# Substitutions in a minibinder against a Novosphingobium OmpR family regulator

The target is a DNA-binding response regulator of the OmpR family from Novosphingobium, possibly just one domain of it.

Target sequence: MNILMLEDEPLILMDLEFAAEDLGCRAMCASSVDEAMEILDHETVDCAILDVTLKDGETCVPVAEALAQRGIPYLLHSGDLDRHDETVRGLGAELVAKPASASRVIARAVSFAQDKPGETAVPQ

Starting binder: SREERIRYLESRIPMLDEAIRVYERLIPESPRSPADPEEREELRSFYRLALSLRERARDRRARAEAQ

Predicted starting complex, target first:
Amino acid sequence: MNILMLEDEPLILMDLEFAAEDLGCRAMCASSVDEAMEILDHETVDCAILDVTLKDGETCVPVAEALAQRGIPYLLHSGDLDRHDETVRGLGAELVAKPASASRVIARAVSFAQDKPGETAVPQ
Amino acid sequence: SREERIRYLESRIPMLDEAIRVYERLIPESPRSPADPEEREELRSFYRLALSLRERARDRRARAEAQ
Repeated sequence: MNILMLEDEPLILMDLEFAAEDLGCRAMCASSVDEAMEILDHETVDCAILDVTLKDGETCVPVAEALAQRGIPYLLHSGDLDRHDETVRGLGAELVAKPASASRVIARAVSFAQDKPGETAVPQ
Repeated sequence: SREERIRYLESRIPMLDEAIRVYERLIPESPRSPADPEEREELRSFYRLALSLRERARDRRARAEAQ
């Protein structure tokens, strides 16, 4: 299972990376939209975890749109839900609020890829 | 590669050491102003995370070197 992780906070990204590896997944880490798009262009991605807001006001929207176009499931990982509520709603993906257990976030993303490859997760 | 993995971990451990030093200065120092309890708990959460990550990074580096 190859997991793309877009997060610009180094501690959180490393926590997700280590949690993914502990669950037997290959972690593909990006700290910017450009890095995430480079991974999508050159690697197989089974699911993704996207921080909504990145440095300098950059958002995950271009990466989320590319994932959706390719049918790759993803979830959103956000620490400022009120500020970005409109962006989150526009994407239509599951949101996990920070702080959250990295193992739980990884397991949730993996479950989306296993249930229906190429489809955004459906709430139960 | 193994060498790239070791180099990555070697670059991360000093960053974690520095973050831990910063957190250790900030956590006990809340002398005057009302501190936002949520900000203080977030700071403690990041401190605990940094300690955990440093231990995990050192362990991963040791395993990669020993293979």

Every structure and effect described here comes from computational prediction, and none has been measured.

## 1. L43A/R60K

If you make L43A/R60K in the starting binder, predicted binding goes up. Both sites lie on the binder's second helix, where position 43 has no steady target contact before or after. Lys60 loses arginine's hydrogen bond to the backbone of target Phe18, but still lies against that residue and pairs with target Glu21 and Asp22. Binder Ala19 and Ala50 also come to rest on target Leu11, which may reflect a closer fit. Neither substitution can be credited alone, and both are carried forward in the current lead.

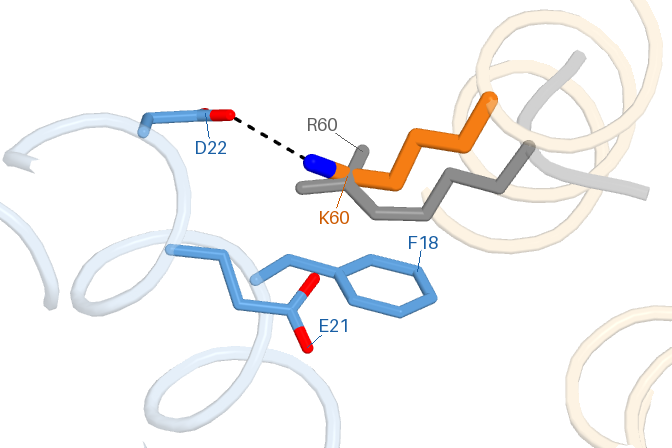
R60K beside target Phe18, Glu21 and Asp22, with the old side chain gray, the new one orange and target residues blue. These views use one predicted model apiece and draw its polar contacts as dashes; the discussion ignores those that don't recur across predictions.

## 2. Y8M/R12P/L49F

For Y8M/R12P/L49F, the prediction is much worse binding, and the mutant cannot be placed reliably on the target. In the current lead, Tyr8 hydrogen-bonds to target Glu17, Arg12 lies on target Met14, and Leu49 touches target Leu11 and Asp15. Proline is a natural suspect because it can disrupt the first helix, though the other substitutions may contribute.

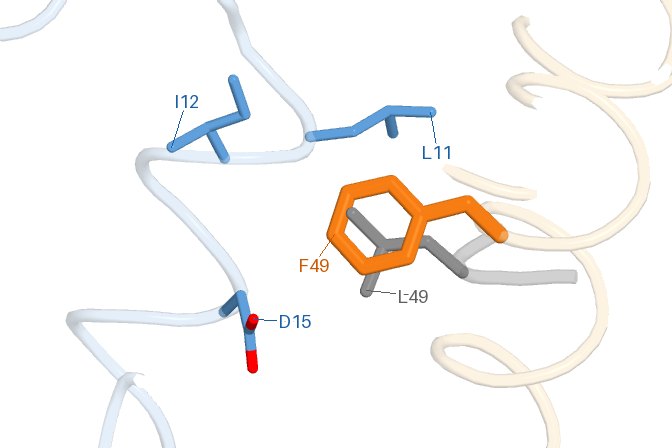
L49F with target Leu11, Ile12 and Asp15.

## 3. E4A/E18Q/S45Y

The E4A/E18Q/S45Y mutant is predicted to bind more strongly than the current lead. None of these binder positions touches the target steadily before or after, so contacts do not explain the gain. Removing glutamates from the first helix might ease long-range repulsion from an acidic target, but that is conjecture. All three substitutions are kept.

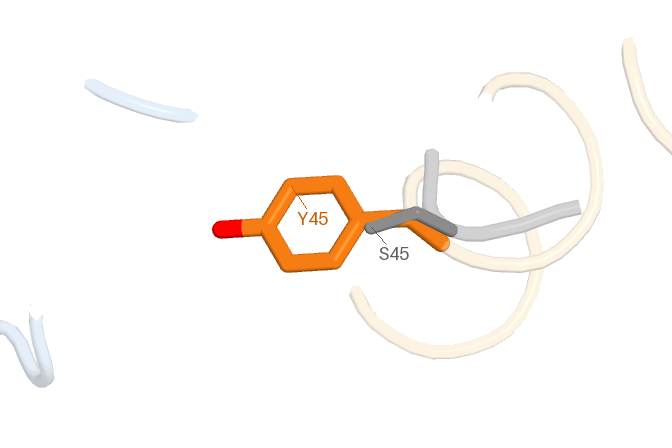
S45Y, with no target residue close enough to be drawn.

## 4. F46Y/R56V

Applied to the current lead, F46Y/R56V yields a looser binder in the prediction. Tyr46 covers the same target residues as phenylalanine: Glu9, Leu11 and Ile12. Val56 still touches target Phe18 but cannot make arginine's salt bridge to target Asp15. That lost pairing is the visible cost, although the new hydroxyl may also be unwelcome beside greasy side chains.

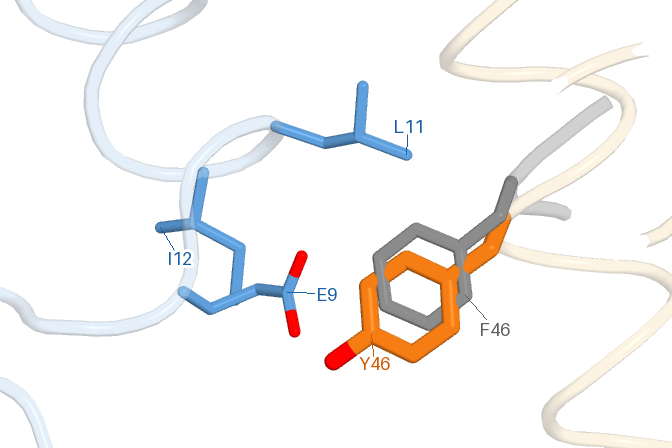
F46Y against target Glu9, Leu11 and Ile12.

## 5. R12F/K60F

With R12F/K60F, modelled binding appears greatly diminished. Binder Phe12 spreads from target Met14 onto Glu17 and Phe18, while binder Phe60 only leans on target Glu21, giving up lysine's salt bridges and its contact with Phe18. Binder Arg56 picks up target Asp22 and binder Leu9 reaches Glu21, without rescuing the mutant. Aromatic rings seem a poor exchange for positive charges along this acidic helix.

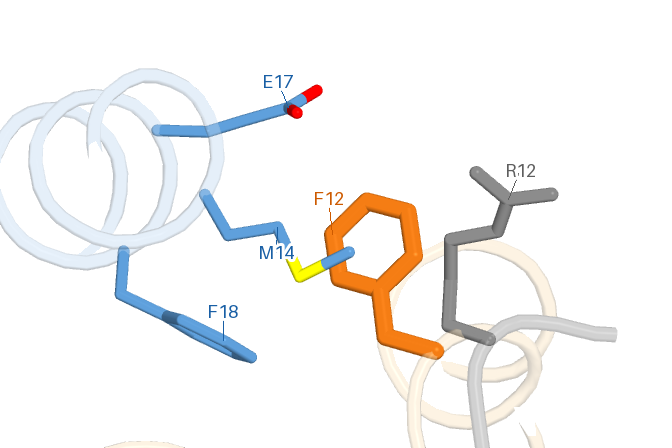
R12F beside target Met14, Glu17 and Phe18.

## 6. L9M/M15I/L16E

Against the target, L9M/M15I/L16E is predicted to perform far worse than the current lead. On the binder's first helix, position 9 loses target Phe18 and position 15 loses target Met14. Glu16 still reaches Met14, but sets a carboxylate where leucine offered a nonpolar surface. A new salt bridge from binder Arg56 to target Asp22 apparently cannot offset the poorer hydrophobic packing.

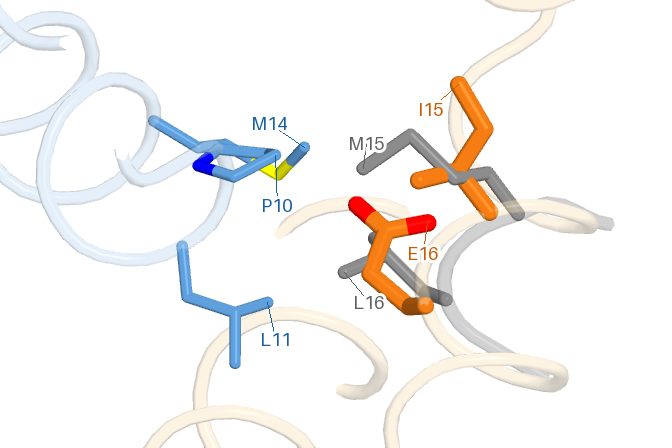
L16E and M15I near target Pro10, Leu11 and Met14.

## 7. L16I/L49M/L53Y

Make L16I/L49M/L53Y and expected binding drops sharply, leaving no trustworthy model of the complex. In the current lead, Leu53 sits centrally among target Leu11, Met14, Asp15 and Phe18, flanked by binder Leu16 and Leu49. A long, polar-tipped tyrosine may fit badly there, but both neighbours change shape as well, so the cause stays open.

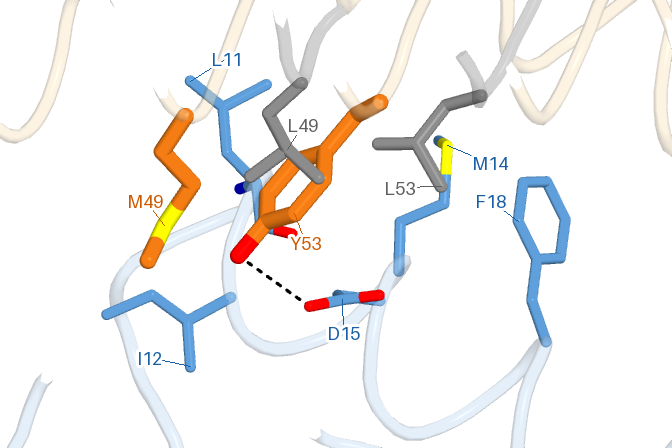
L53Y and L49M with target Leu11, Ile12, Met14, Asp15 and Phe18.

## 8. F46Y/L53F/A57G

The computed call on F46Y/L53F/A57G is worse binding. Binder Phe53 retains leucine's partners, Tyr46 trades target Glu9 for Pro99, and Gly57 lacks the methyl that touched target Phe18. The first helix also rearranges its contacts: binder Arg5 gains target Phe18 and Asp22, while binder Tyr8 and Leu16 let go of target Glu17 and Met14, respectively. Perhaps the larger ring at 53 is accommodated at the expense of the surrounding fit.

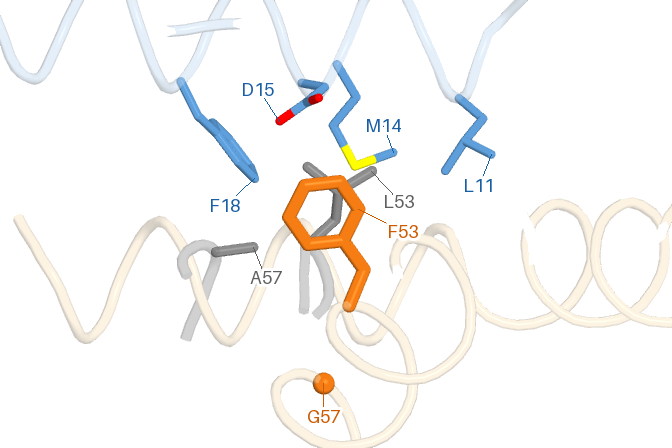
L53F and A57G facing target Leu11, Met14, Asp15 and Phe18.

## 9. L9M/L16V/L53T

Predicted binding of the L9M/L16V/L53T mutant is much weaker than that of the current lead. Binder Met9 holds target Phe18 this time, and Val16 adds target Leu11 to its Met14 contact. Thr53, however, keeps only Phe18, losing target Leu11, Met14 and Asp15. A short, polar side chain probably leaves the middle of the interface underfilled.

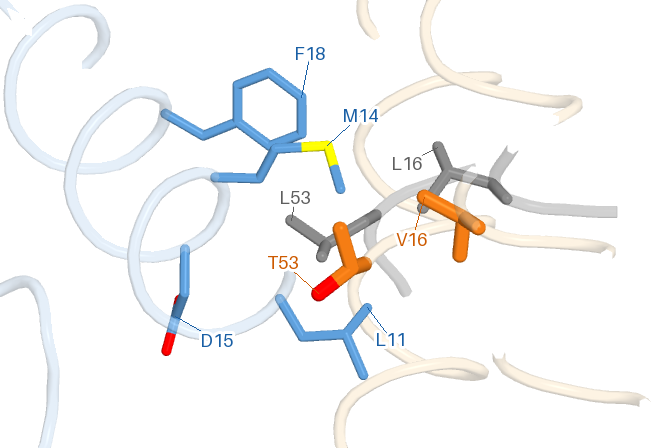
L53T and L16V near target Leu11, Met14, Asp15 and Phe18.

## 10. R5W/L49H

R5W/L49H yields what is modelled as a far looser binder. Binder Arg5 forms salt bridges with target Glu17 and Glu21, whereas tryptophan merely lies against target Phe18 and Glu21. His49 keeps leucine's contacts with target Leu11 and Asp15, but binder Phe46 leaves target Glu9 and Ile12, and binder Ala19 leaves Leu11. Both lost charge pairing and disturbed packing could be responsible.

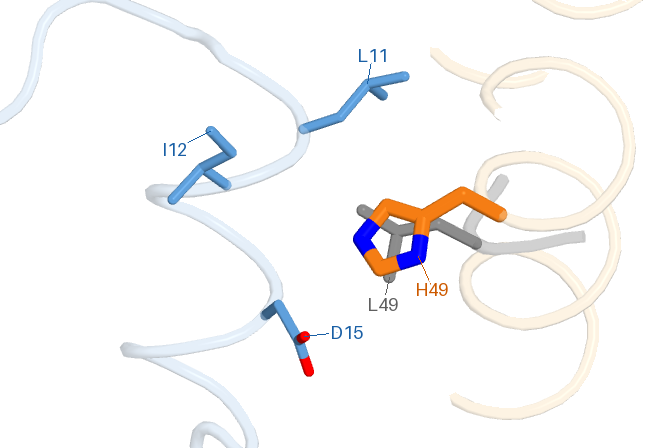
L49H beside target Leu11, Ile12 and Asp15.

## 11. E3Q/Y8K/M15F

In the presence of E3Q/Y8K/M15F, predicted binding is enhanced. Binder Lys8 replaces tyrosine's hydrogen bond and packing at target Glu17 with a salt bridge. Phe15 covers target Pro10, Leu11 and Met14, where methionine reached only Met14. Gln3 makes no steady contact but removes a negative charge. Better charge matching and broader nonpolar cover are both plausible contributors, and the whole set passes into the current lead.

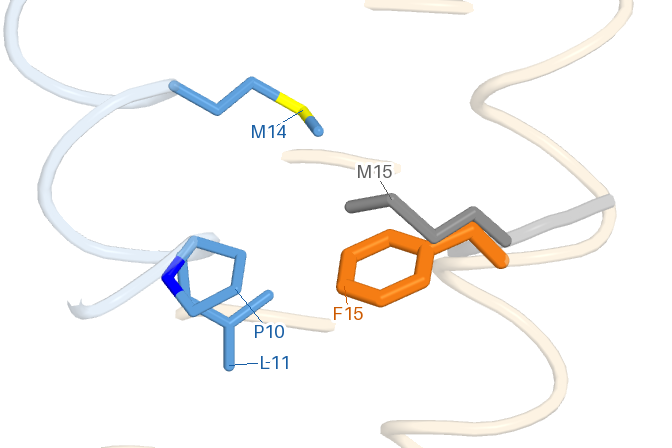
M15F against target Pro10, Leu11 and Met14.

## 12. L49H/R56F/K60R

The L49H/R56F/K60R form is expected to perform far worse than the current lead, and no dependable binding position emerges. Restoring arginine at 60 preserves the charge facing target Glu21 and Asp22. The other substitutions look more disruptive: binder Phe56 cannot form a salt bridge with target Asp15, and binder His49 puts a polar ring where leucine met target Leu11.

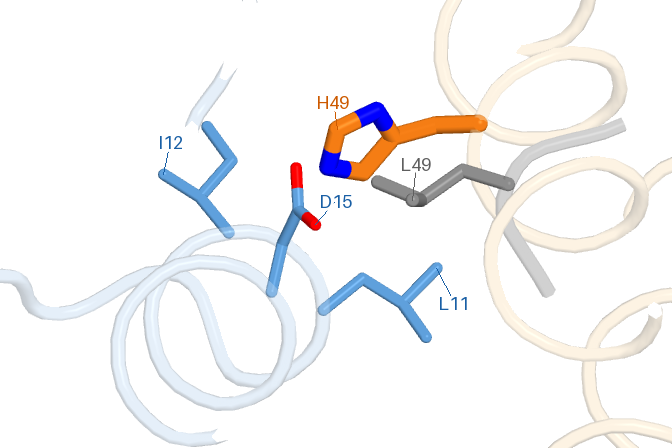
L49H with target Leu11, Ile12 and Asp15.

## 13. L9F/F15V/L16Q

If you introduce L9F/F15V/L16Q, computed binding falls steeply. Binder Val15 keeps target Met14 but no longer spans Pro10 and Leu11, and Gln16 presents a polar amide to that same methionine. Binder Phe9 adds target Glu21 to its Phe18 contact, Lys8 switches from target Glu17 to Glu21, and Arg12 gains Phe18. These additions do not seem to replace the nonpolar cover lost at 15 and 16.

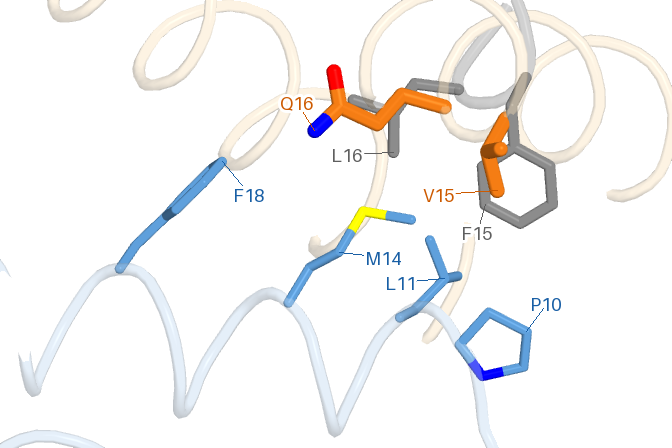
F15V and L16Q near target Pro10, Leu11, Met14 and Phe18.

## 14. Y23M/L53V/A57H

For Y23M/L53V/A57H, the forecast is much worse binding. Binder Val53 keeps target Met14 and Asp15 but loses Leu11 and Phe18, and His57 touches Met14 instead of Phe18. Met23 gives up tyrosine's glancing contact with target Leu11. Binder Phe15, Ala19 and Phe46 leave Leu11 too, though Leu49 gains target Ile12. A smaller residue at 53 beside a larger one at 57 may reseat the binder.

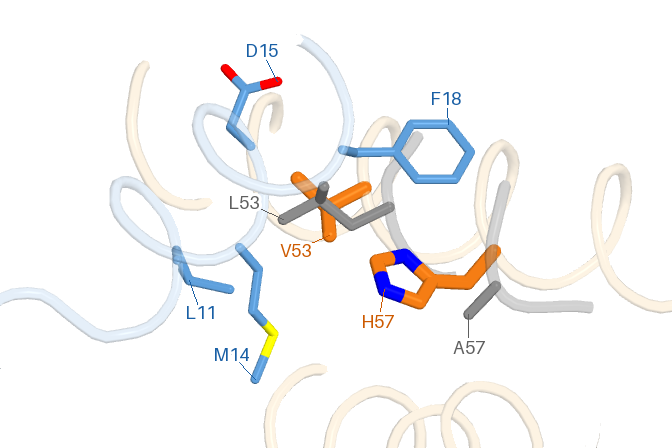
L53V and A57H facing target Leu11, Met14, Asp15 and Phe18.

## 15. F15E/Y23V/K60D

The F15E/Y23V/K60D mutant has weaker predicted binding than the current lead. Binder Glu15 only grazes target Met14, and Val23 has no steady contact. Asp60 replaces lysine's salt bridges with a like charge near target Glu21. Binder Arg56 also loses its pairing with target Asp15, and Ala57 comes off target Phe18. Both new acids look mismatched, one facing a nonpolar patch and the other a carboxylate.

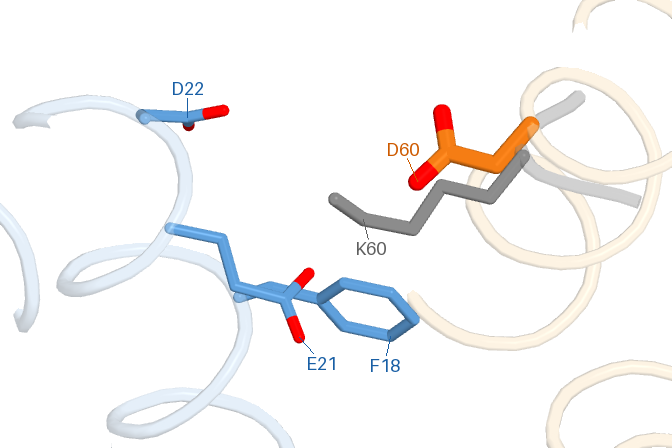
K60D near target Phe18, Glu21 and Asp22.

## 16. F15R/A50L/L53N

Applying F15R/A50L/L53N gives a binder predicted to be much looser. Binder Arg15 abandons the patch that phenylalanine covered. Leu50 meets target Leu11 more fully than alanine did, and Leu49 gains target Ile12, but binder Ala19 loses Leu11. Asn53 still touches target Met14 and Phe18 and hydrogen-bonds to the Leu11 backbone, yet no longer packs against Leu11 or Asp15. That bond is probably poor compensation for lost hydrophobic contact.

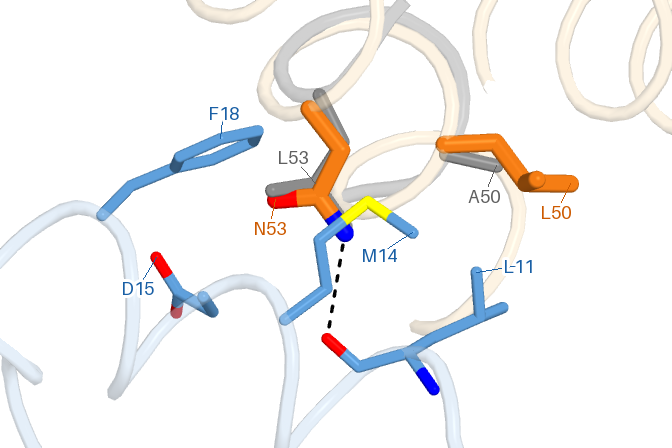
L53N and A50L beside target Leu11, Met14, Asp15 and Phe18.

## 17. Y23W/F46V/L49D

With Y23W/F46V/L49D, binding appears severely reduced in the prediction, and the binder's placement becomes uncertain. All three positions border target Leu11 in the current lead. Tryptophan adds bulk at 23, valine removes the ring at 46, and aspartate at 49 would bring a negative charge toward target Asp15. Any of these could unsettle the site.

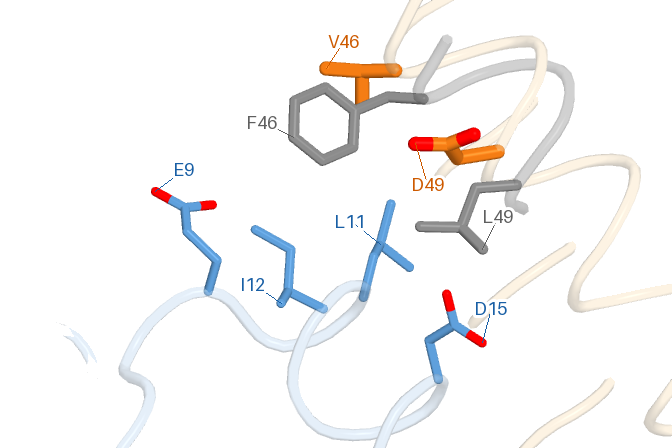
F46V and L49D with target Glu9, Leu11, Ile12 and Asp15.

## 18. F46V/A50Y/A57Y

Against the target, F46V/A50Y/A57Y is computed to fare far worse than the current lead, with no convincing docked arrangement. The binder again loses the ring that covers target Glu9, Leu11 and Ile12. Its Ala50 and Ala57 sit close to target Leu11 and Phe18, respectively, so tyrosines there could hold the helices apart.

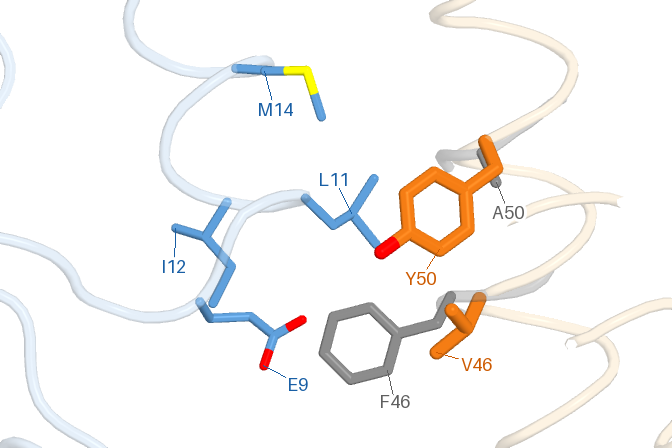
F46V and A50Y with target Glu9, Leu11, Ile12 and Met14.

## The best design and what the target wants

The best design is mutant 11, which carries E3Q/E4A/Y8K/M15F/E18Q/L43A/S45Y/R60K. It is predicted to bind far better than the starting binder, with a confidently modelled interface.

Final binder: SRQARIRKLESRIPFLDQAIRVYERLIPESPRSPADPEEREEARYFYRLALSLRERARDKRARAEAQ

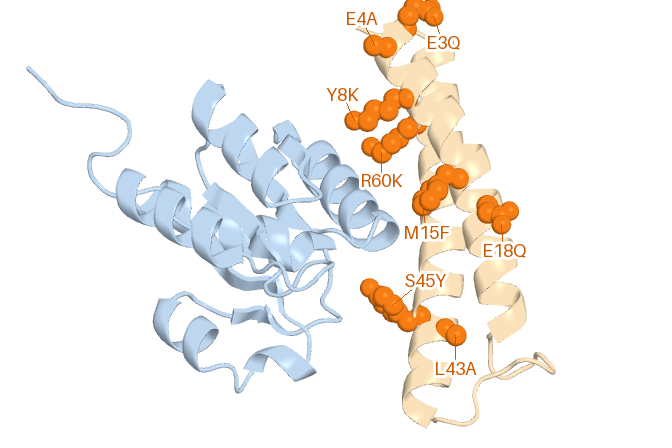
The final complex, with the target pale blue, the binder pale orange and side chains that differ from the start as orange spheres.

Since substitutions always come in groups, preferences at single positions are inferences. The predictions favor a closely fitted nonpolar face over target Leu11, Met14 and Phe18. Binder Leu53 is its centre, supported by leucines at 9, 16 and 49. Every mutant that replaces Leu53 loses ground, least so the one with phenylalanine. Aromatic rings suit one end of the site, with binder Phe15 over target Pro10, Leu11 and Met14, and binder Phe46 over target Glu9, Leu11 and Ile12. Binder Tyr45 also rests on target Pro99 in the final model. Small alanines at binder positions 19, 50 and 57 appear to allow a close approach.

Around that face, the predictions favor long, positive side chains: binder Lys8 and Arg12 for target Glu17, Arg56 for target Asp15, and Lys60 for target Glu21 and Asp22. They disfavor shortened or polar residues in the nonpolar centre, bulk at 50 and 57, proline within the first helix, and acids or aromatic rings in place of the positive charges that meet the target's acidic rim.